The target was an XRE-family helix-turn-helix domain of a DNA-binding transcriptional regulator from Actinomycetes.

Target sequence: MSRVRAAQLPPVAVRRSIRRRANASLRDMGLTLGVSPMTVLRWEHGTSEPRLENAIAYRRLLDALHEATR

Starting nanobody, numbered sequentially along the chain: QVQLVESGGGSVQAGGSLRLSCAASGQGETFSTAGWFRQAPGKEREGVAALIPTINLKYYADSVKGRFTVSLDNAKNTVYLQMNSLKPEDTALYYCAAYISQSTSSDDEDDSIYWGQGTQVTVSA

Computed backbone of the complex, before any changes:
């Protein structure tokens, strides 16, 4: 899998839905990814987008949360 | 006031193992989410592993998955990182970080992540 494909993120509303269904806080996400909770909030609202490395990590975390709630 | 204290770092030959510990000190505080990070000279700090106890999630960077295990001992309020099959590229200063909060639940993203001072891990070929 290419790094660009590994960095593809779901639509912003889906990002928030995955987190909330898992009962993960913005703090949980931020600490896990090494960014502020405000940064995660901005990604969920679409007011910013992560760069490649953060996008890969964020995608991976979202996948893990989605799997945990399946 | 809560402080994080790391221990367990040191020098080891490739293929060896180390267990890092991160203990929270303070009056009656517990971890919520905790994680391990590392920084090698000339590189950016990277996330290694994290534990989100409320959803029983353990998260690992791809470079350490299958070799490292994060765990929490609630009785001792201590987070561990078991590092097996160590490689020279694992050489770094390892930090723990955690949210430790007595404040009201809120989405205050600027609320404190507590960081330890770091413990050095050196893996020789």
């Amino acid at each position: 899998m290419s790094r660009v494909r590994a960095a593809q993120l779901p639509p912003v509303a889906v990002r928030r839905s995955i987190r909330r269904r898992a009962n993960a806080s913005l703090r949980d996400m931020g600490l896990t990814l090494g960014v502020s909770p405000m940064t995660v909030l901005r990604w969920e609202h679409g007011t910013s987008e992560p760069r490649l490395e953060n996008a890969i990590a964020y995608r991976r975390l979202l996948d893990a949360l989605h799997e945990a709630t399946r | 006031q809560v402080q994080l204290v790391e221990s367990g770092g040191g020098s080891v030959q490739a293929g060896g193992s180390l267990r890092l510990s991160c203990a929270a000190s303070g009056q009656g505080e517990t971890f919520s989410t905790a994680g391990w990070f590392r920084q090698a000279p000339g590189k950016e700090r990277e996330g290694v592993a994290a534990l989100i106890p409320t959803i029983n999630l353990k998260y690992y960077a791809d470079s350490v998955k299958g070799r490292f295990t994060v765990s929490l001992d609630n009785a001792k309020n201590t987070v561990y990182l078991q590092m097996n099959s160590l490689k020279p590229e694992d050489t770094a200063l390892y930090y723990c970080a955690a949210y430790i909060s007595q404040s009201t639940s809120s989405d205050d993203e600027d609320d404190s992540i507590y960081w330890g001072q770091g413990t050095q891990v050196t893996v020789s070929a």

Nothing was tested at the bench, so all the structures and effects on binding described here were computed predictions.

## Candidate 1: serine in CDR3

S112->G was predicted to leave the stability of the complex essentially unchanged. Neither the binder's serine nor the glycine replacing it kept a lasting contact with the target, so there was apparently little to lose. The starting design remained the parent sequence.

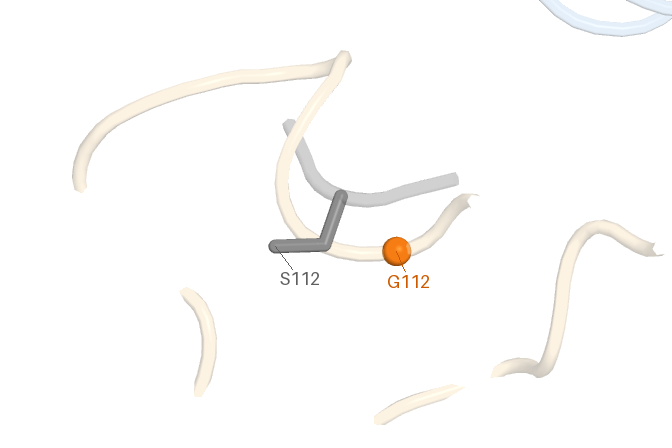
S112->G, with no target residue near enough to draw; close-ups show the old side chain in gray, the new one in orange and target residues in blue. Dashes in these pictures mark polar contacts in a single prediction; the discussion ignores those that don't recur across predictions.

## Candidate 2: threonine in CDR1

T33->A was predicted to destabilize the complex severely. The binder's threonine had hydrogen-bonded to target D28 and packed against both D28 and L31, on one of the target's helices. With alanine, no reliable binding arrangement emerged. Threonine offers a hydroxyl and a methyl group, a plausible match for an acid beside a leucine, and alanine gives up both.

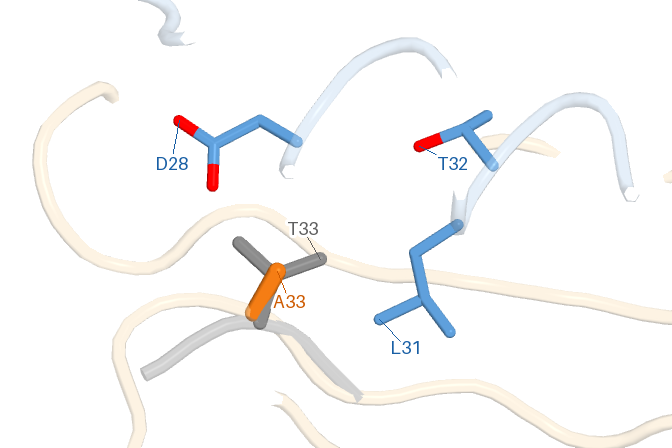
T33->A beside target D28, L31 and T32.

## Candidate 3: CDR1 and CDR2 together

The pair T33->D/I52->N underperformed in silico. Both original binder residues had rested against target D28, and the candidate could not be placed with confidence. Aspartate may have repelled that acid, while asparagine removed a nonpolar surface, but their effects could not be separated.

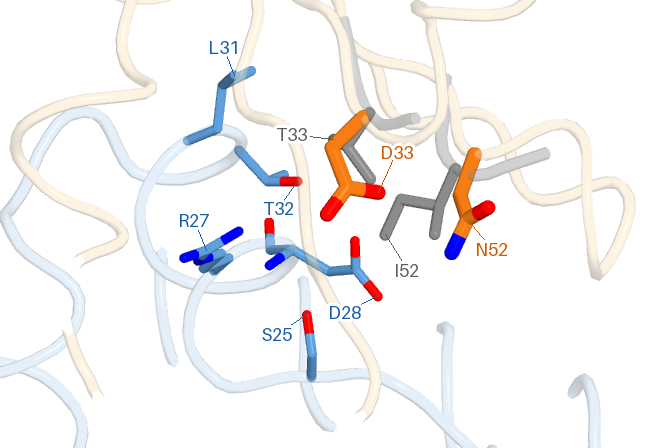
T33->D/I52->N, laid onto the earlier design's pose, with target S25, R27, D28, L31 and T32.

## Candidate 4: isoleucine in CDR2

With I52->R, the design underperformed by a wide margin in silico. Arginine might seem a natural partner for target D28, yet the binder's isoleucine had simply packed against it, and the replacement left the binding geometry uncertain. Perhaps this spot suited a compact nonpolar group better than a long, charged one.

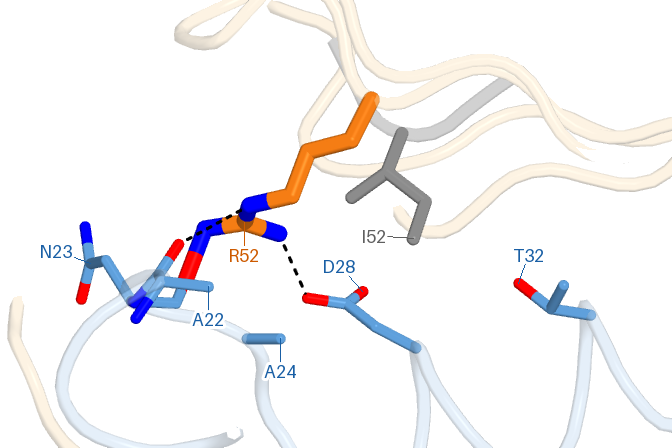
I52->R near target A22, N23, A24, D28 and T32.

## Candidate 5: the middle of CDR3

S105->P/S106->D/D108->P was predicted to stabilize the complex and became the parent sequence. Previously, neither binder serine had held a steady contact, and D108 had only grazed target R27. Now D106 formed a salt bridge with target R19, P108 packed against L26, P37, M38 and L41, and P105 brushed S25, L26 and R27. Binder Y59, in CDR2, also gained a hydrogen bond to the backbone of target A57.

The loop thus presented an acid to a basic helix and a nonpolar ring to a hydrophobic patch. The prolines may also have stiffened it, although no single replacement could take the credit.

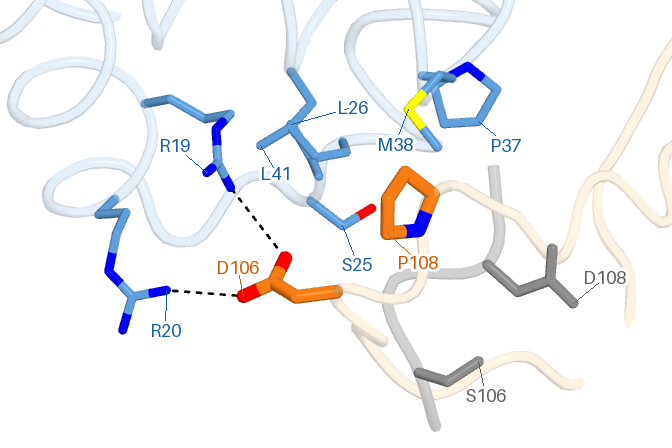
D108->P and S106->D with target R19, R20, S25, L26, P37, M38 and L41.

## Candidate 6: alanine and aspartate

A34->V/D106->E underperformed the new parent sequence in silico. At binder position 34, in CDR1, valine only skimmed target L31, as alanine had. Glutamate at 106 kept the negative charge but lost the salt bridge to target R19, merely brushing R27. Binder P108 also left target L26, and Y59 lost its bond to A57. Side-chain length may have mattered at 106, though the valine could have contributed.

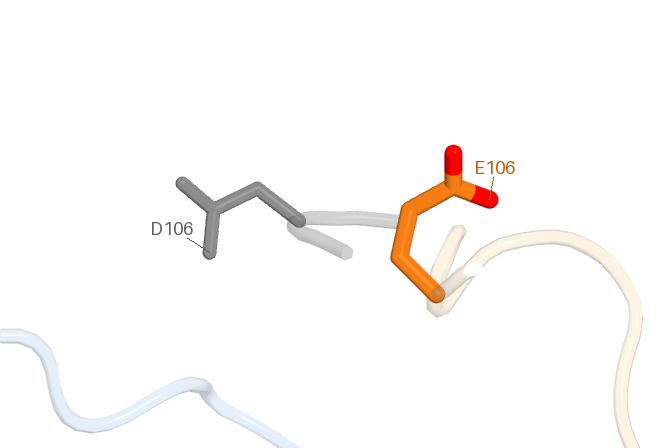
D106->E, with the old binder laid onto the new pose and no target residue near enough to draw.

## Candidate 7: position 55

I55->V performed about as well as the parent sequence in silico and was not kept. In CDR2, isoleucine had packed against target A22 and N23, whereas valine touched A22 and L65. Hydrogen bonds appeared from binder T54 to the target's N23 backbone, from Y59 to R60, and from the P105 backbone to S25. These extra bonds brought no clear net benefit.

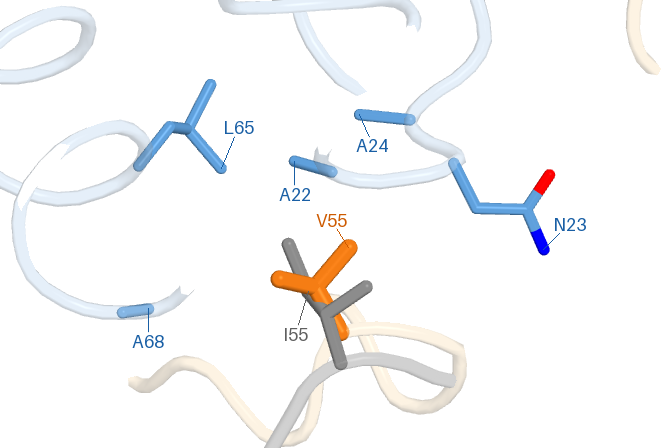
I55->V among target A22, N23, A24, L65 and A68.

## Candidate 8: tyrosine in CDR3

Y99->F was predicted to destabilize the complex. Phenylalanine lay against target R27 and L31 just as tyrosine had, and the only contact lost was elsewhere, between binder Y59 and the backbone of target A57. The local contacts did not explain why removing the hydroxyl was costly.

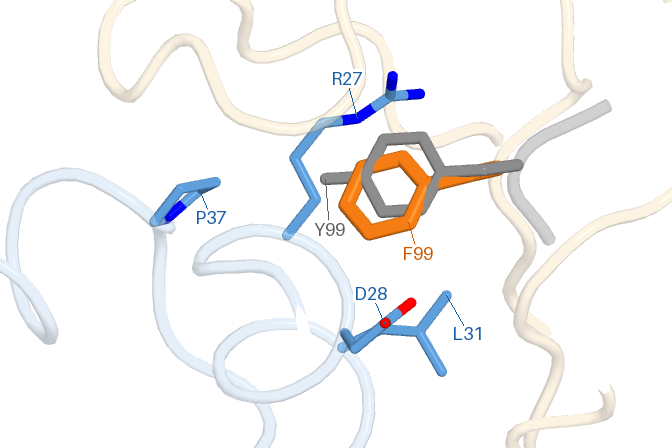
Y99->F beside target R27, D28, L31 and P37.

## Candidate 9: leucine in CDR2

The replacement L57->V underperformed in silico. Both binder side chains packed against L65, on the target's last helix, but the bond from binder Y59 to target A57 disappeared. Valine is shorter and branches closer to the backbone, so it may have filled this hydrophobic contact less well.

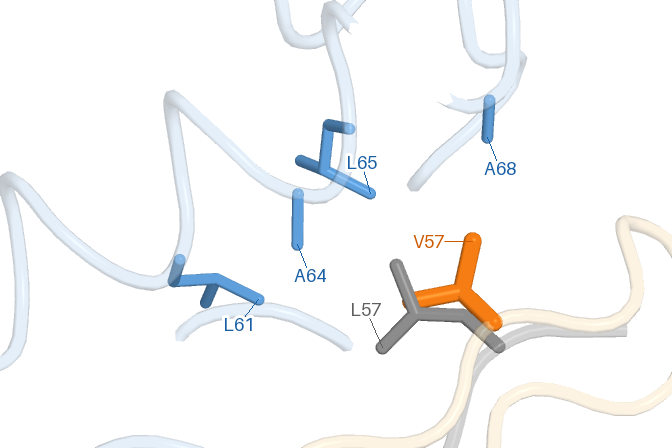
L57->V facing target L61, A64, L65 and A68.

## Candidate 10: two CDR3 positions

A large destabilization of the complex was predicted for Y99->K/P108->M. The binder's tyrosine had covered target R27 and L31, and its proline had met the patch around M38. The candidate yielded no dependable pose. Lysine could have been repelled by R27, and methionine would have relaxed the loop's backbone; either might have been responsible.

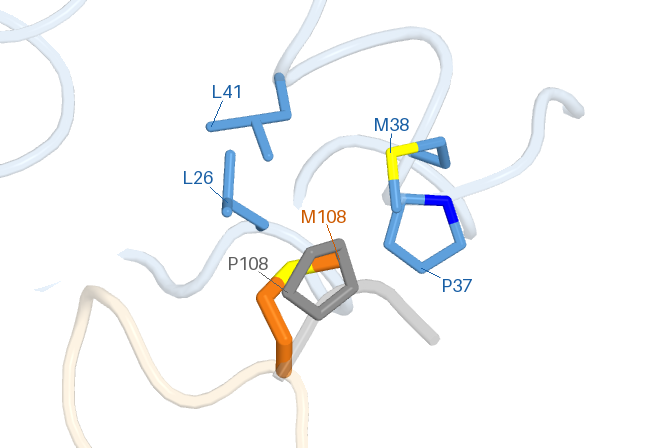
P108->M with target L26, P37, M38 and L41.

## Candidate 11: position 99

Y99->L was predicted to have little net effect on stability, and the parent sequence stayed. Leucine preserved the packing on target R27 and L31 and added D28. Binder A97 gained packing on L31 and Y59 bonded to target R60, but P108 lost L26 and binder K65 approached the like-charged R60. An aromatic ring therefore seemed dispensable at 99, even though phenylalanine had fared poorly.

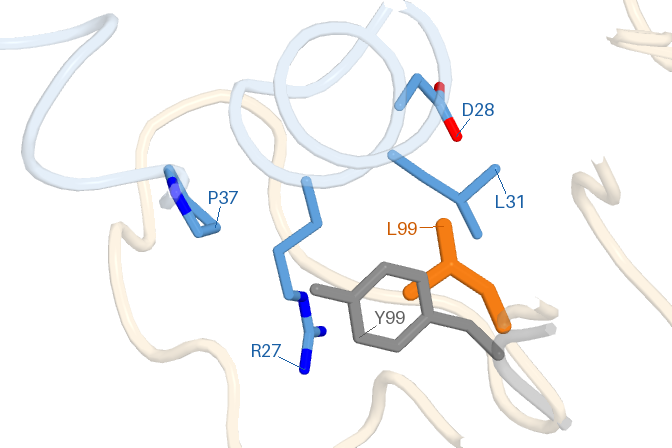
Y99->L beside target R27, D28, L31 and P37.

## Candidate 12: phenylalanine and serine

F31->L/S112->G outperformed the parent sequence in silico and took its place. Binder position 31, in CDR1, had no persistent target contact with either residue. Binder S112 had by now acquired a hydrogen bond to target R27, which glycine reduced to a glancing touch, while Y99 gained one to the R27 backbone. Packing was lost between binder T33 and target D28, F37 and L31, and I55 and A22.

These contacts did not readily account for the gain. S112->G alone had been neutral, but with a different CDR3, so the benefit could not be assigned to F31->L.

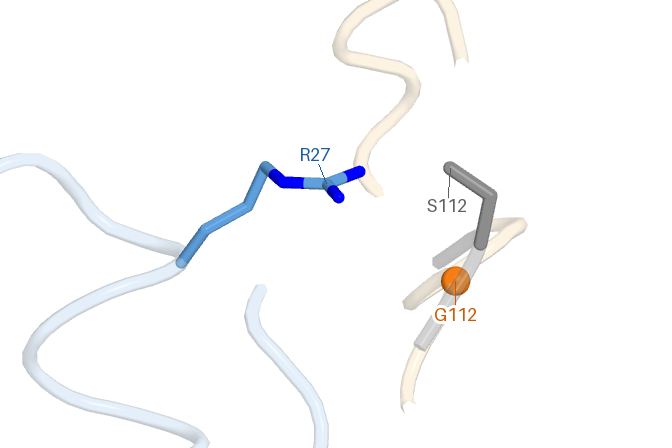
S112->G next to target R27.

## Candidate 13: all three CDRs

T33->H/Y59->F/G112->F was predicted to destabilize the complex strongly. Histidine kept the hydrogen bond to target D28 and packed on D28 and L31. Binder F59 retained tyrosine's packing on target T32, R60 and L61 and added A64, while F112 lost glycine's faint contact with R27.

Binder L57 lost target L65, but T54 bonded to D28, I55 regained A22 and D111 paired with R27. So much preserved contact left the poor result unexplained, and a reminder that more contacts need not mean a better design.

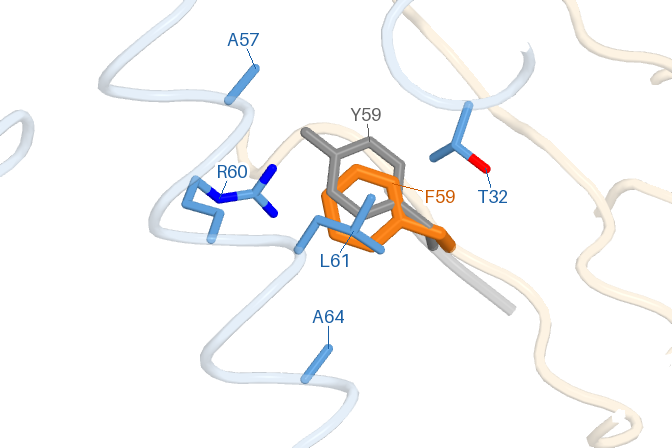
Y59->F with target T32, A57, R60, L61 and A64.

## Candidate 14: histidine and tyrosine

In silico, T33->H/D107->Y underperformed badly, and its placement on the target was unresolved. Binder T33 had bonded to target D28 and packed on L31, whereas D107, in CDR3, had no stable partner. Histidine at 33 had now featured in two heavy losses, suggesting that it was too bulky, although it was never tried alone.

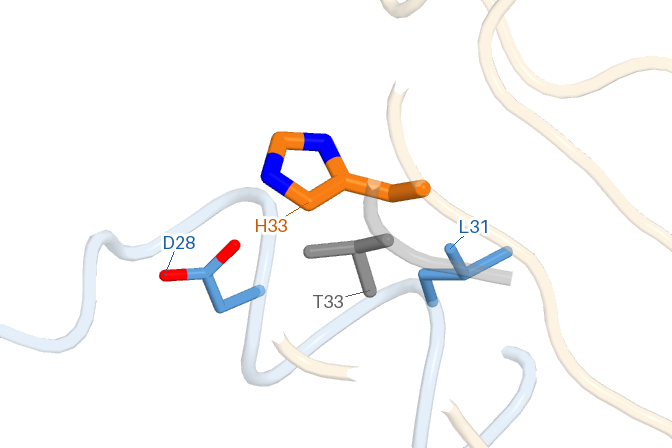
T33->H beside target D28 and L31.

## Candidate 15: CDR1 and the base of CDR3

For A34->E/A97->D/Y99->V, the prediction was a sharply destabilized complex. Both binder alanines had lightly touched target L31, and Y99 had packed on L31 and R27 while bonding to the R27 backbone. No trustworthy pose remained. Two acids near a leucine could be costly to bury, and valine offered less reach than tyrosine.

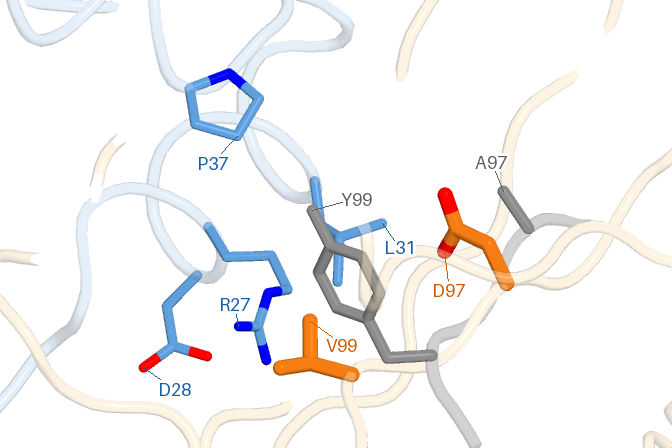
Y99->V and A97->D near target R27, D28, L31 and P37.

## Candidate 16: leucine and glycine

L57->V/G112->N fell far short of the parent sequence, underperforming heavily in silico. Binder L57 had spanned target A64 and L65, but valine reached only L65. Asparagine at 112 found no regular partner where glycine had brushed target R27, and binder Y99 lost its bond to that residue's backbone. Contacts from binder T33, I55 and D106 to target D28, A22 and R19, respectively, returned without rescuing the design. The result fitted valine's earlier cost, though asparagine may have added to it.

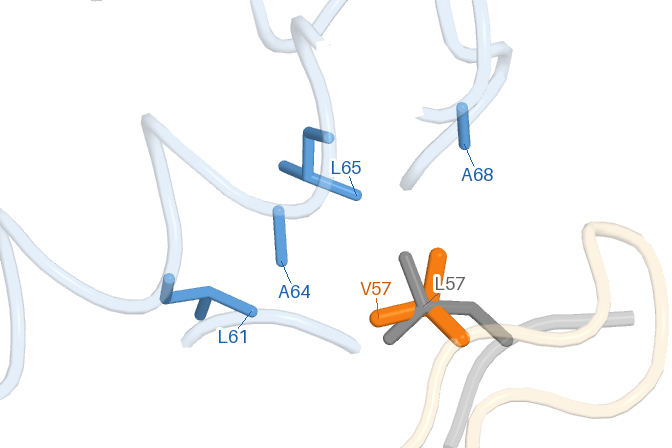
L57->V facing target L61, A64, L65 and A68.

## Candidate 17: the base of CDR3

Y99->T was predicted to destabilize the complex. Threonine still touched target R27 but lost both the bond to its backbone and the packing on L31. Elsewhere the changes were mixed: binder I55 moved from target N23 to A22, D62 lost packing on R60, T33 regained it on D28, and the P105 backbone bonded to R19. Threonine was probably too short to cover L31 as tyrosine and leucine had.

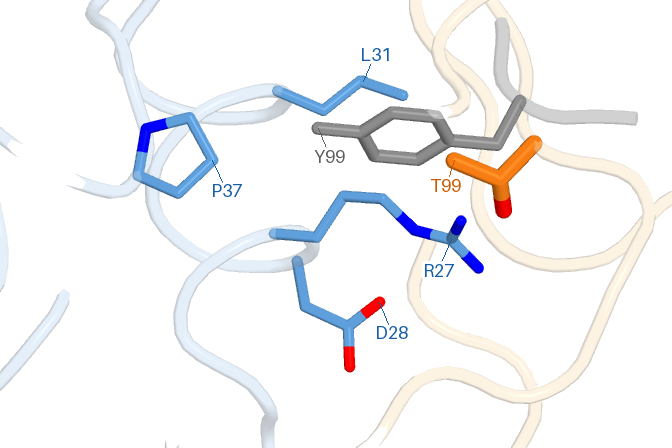
Y99->T beside target R27, D28, L31 and P37.

## Candidate 18: small residues and a proline

The combination A34->D/G35->Y/P108->G underperformed markedly in silico. Binder A34 and G35 had sat at the edge of target L31, and P108 had packed on M38. The candidate could not be positioned reliably. Charge and bulk near L31, or a floppier CDR3 stripped of its proline ring, were all plausible causes.

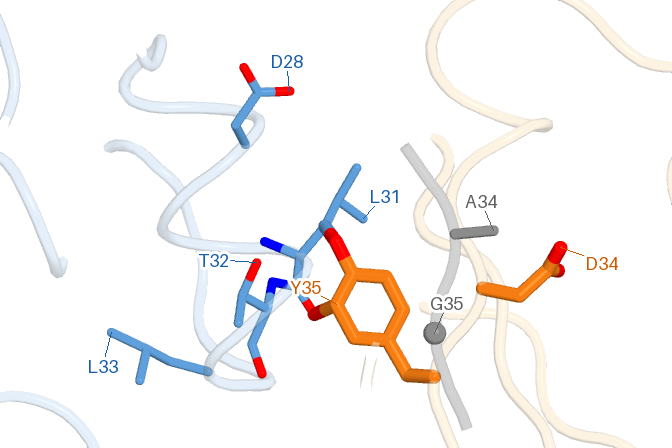
G35->Y and A34->D near target D28, L31, T32 and L33.

## Candidate 19: glutamate in CDR3

E109->S was predicted to stabilize the complex and was carried forward. The binder's glutamate had only grazed target M38, while serine hydrogen-bonded to R27 through both its side chain and its backbone. Binder S103 also packed on R27, and T33 and F37 recovered their packing on target D28 and L31, respectively, although Y99 lost its bond to the R27 backbone. The smaller residue may have let the loop settle around the arginine.

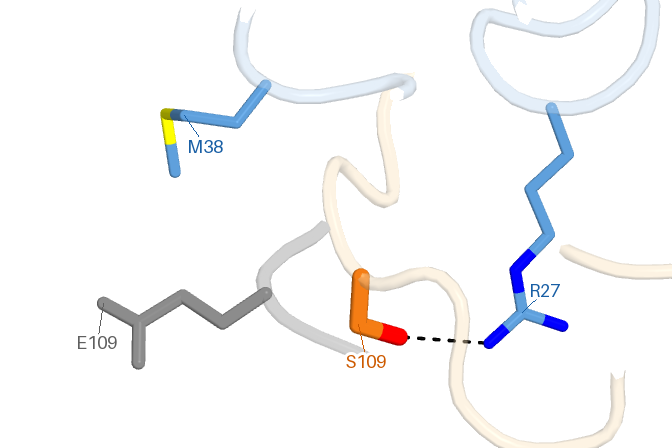
E109->S with target R27 and M38.

## The resulting design and its target

The best design overall carried F31->L/S105->P/S106->D/D108->P/E109->S/S112->G. It greatly outperformed the starting nanobody in silico, with an interface predicted at moderate confidence.

Final sequence: QVQLVESGGGSVQAGGSLRLSCAASGQGETLSTAGWFRQAPGKEREGVAALIPTINLKYYADSVKGRFTVSLDNAKNTVYLQMNSLKPEDTALYYCAAYISQSTPDDPSDDGIYWGQGTQVTVSA

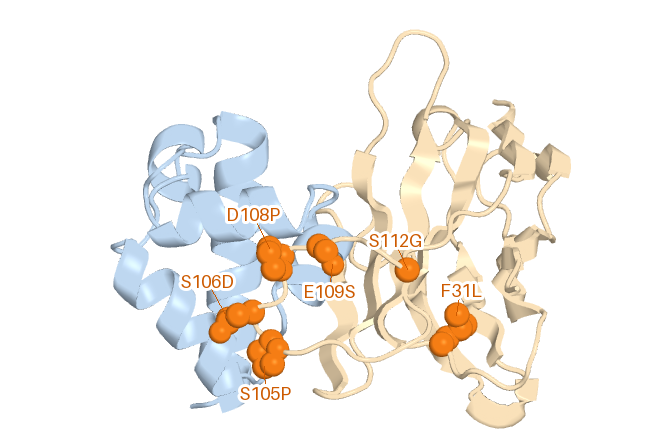
The final complex, with the target in pale blue, the binder in pale orange and side chains that differ from the start as orange spheres.

The predictions favored a close fit to the target helix bearing R27, D28, L31 and T32. This meant threonine at binder position 33 for its hydrogen bond and packing, compact nonpolar isoleucine at 52, and tyrosine at 99, where leucine was also tolerated. Binder F37 and I113 helped cover target L31. Along the target's last helix, the favored design kept leucine at 57 against A64 and L65, with Y59 and D62 engaging R60.

In CDR3, the predictions favored an acid at 106, where aspartate finally paired with target R16, R19 and R20. It was flanked by prolines at 105 and 108, the latter packing on target M38 and L41, although these three replacements were only assessed together. Small, polar serine suited 109, joining binder D107 and D111 around target R27.

The predictions argued against alanine at 33, arginine at 52, valine at 57, and phenylalanine or threonine at 99. Less conclusively, since the evidence came from combined replacements, they also disfavored putting charge or bulk beside target L31, lengthening the acid at 106, and giving up the proline at 108.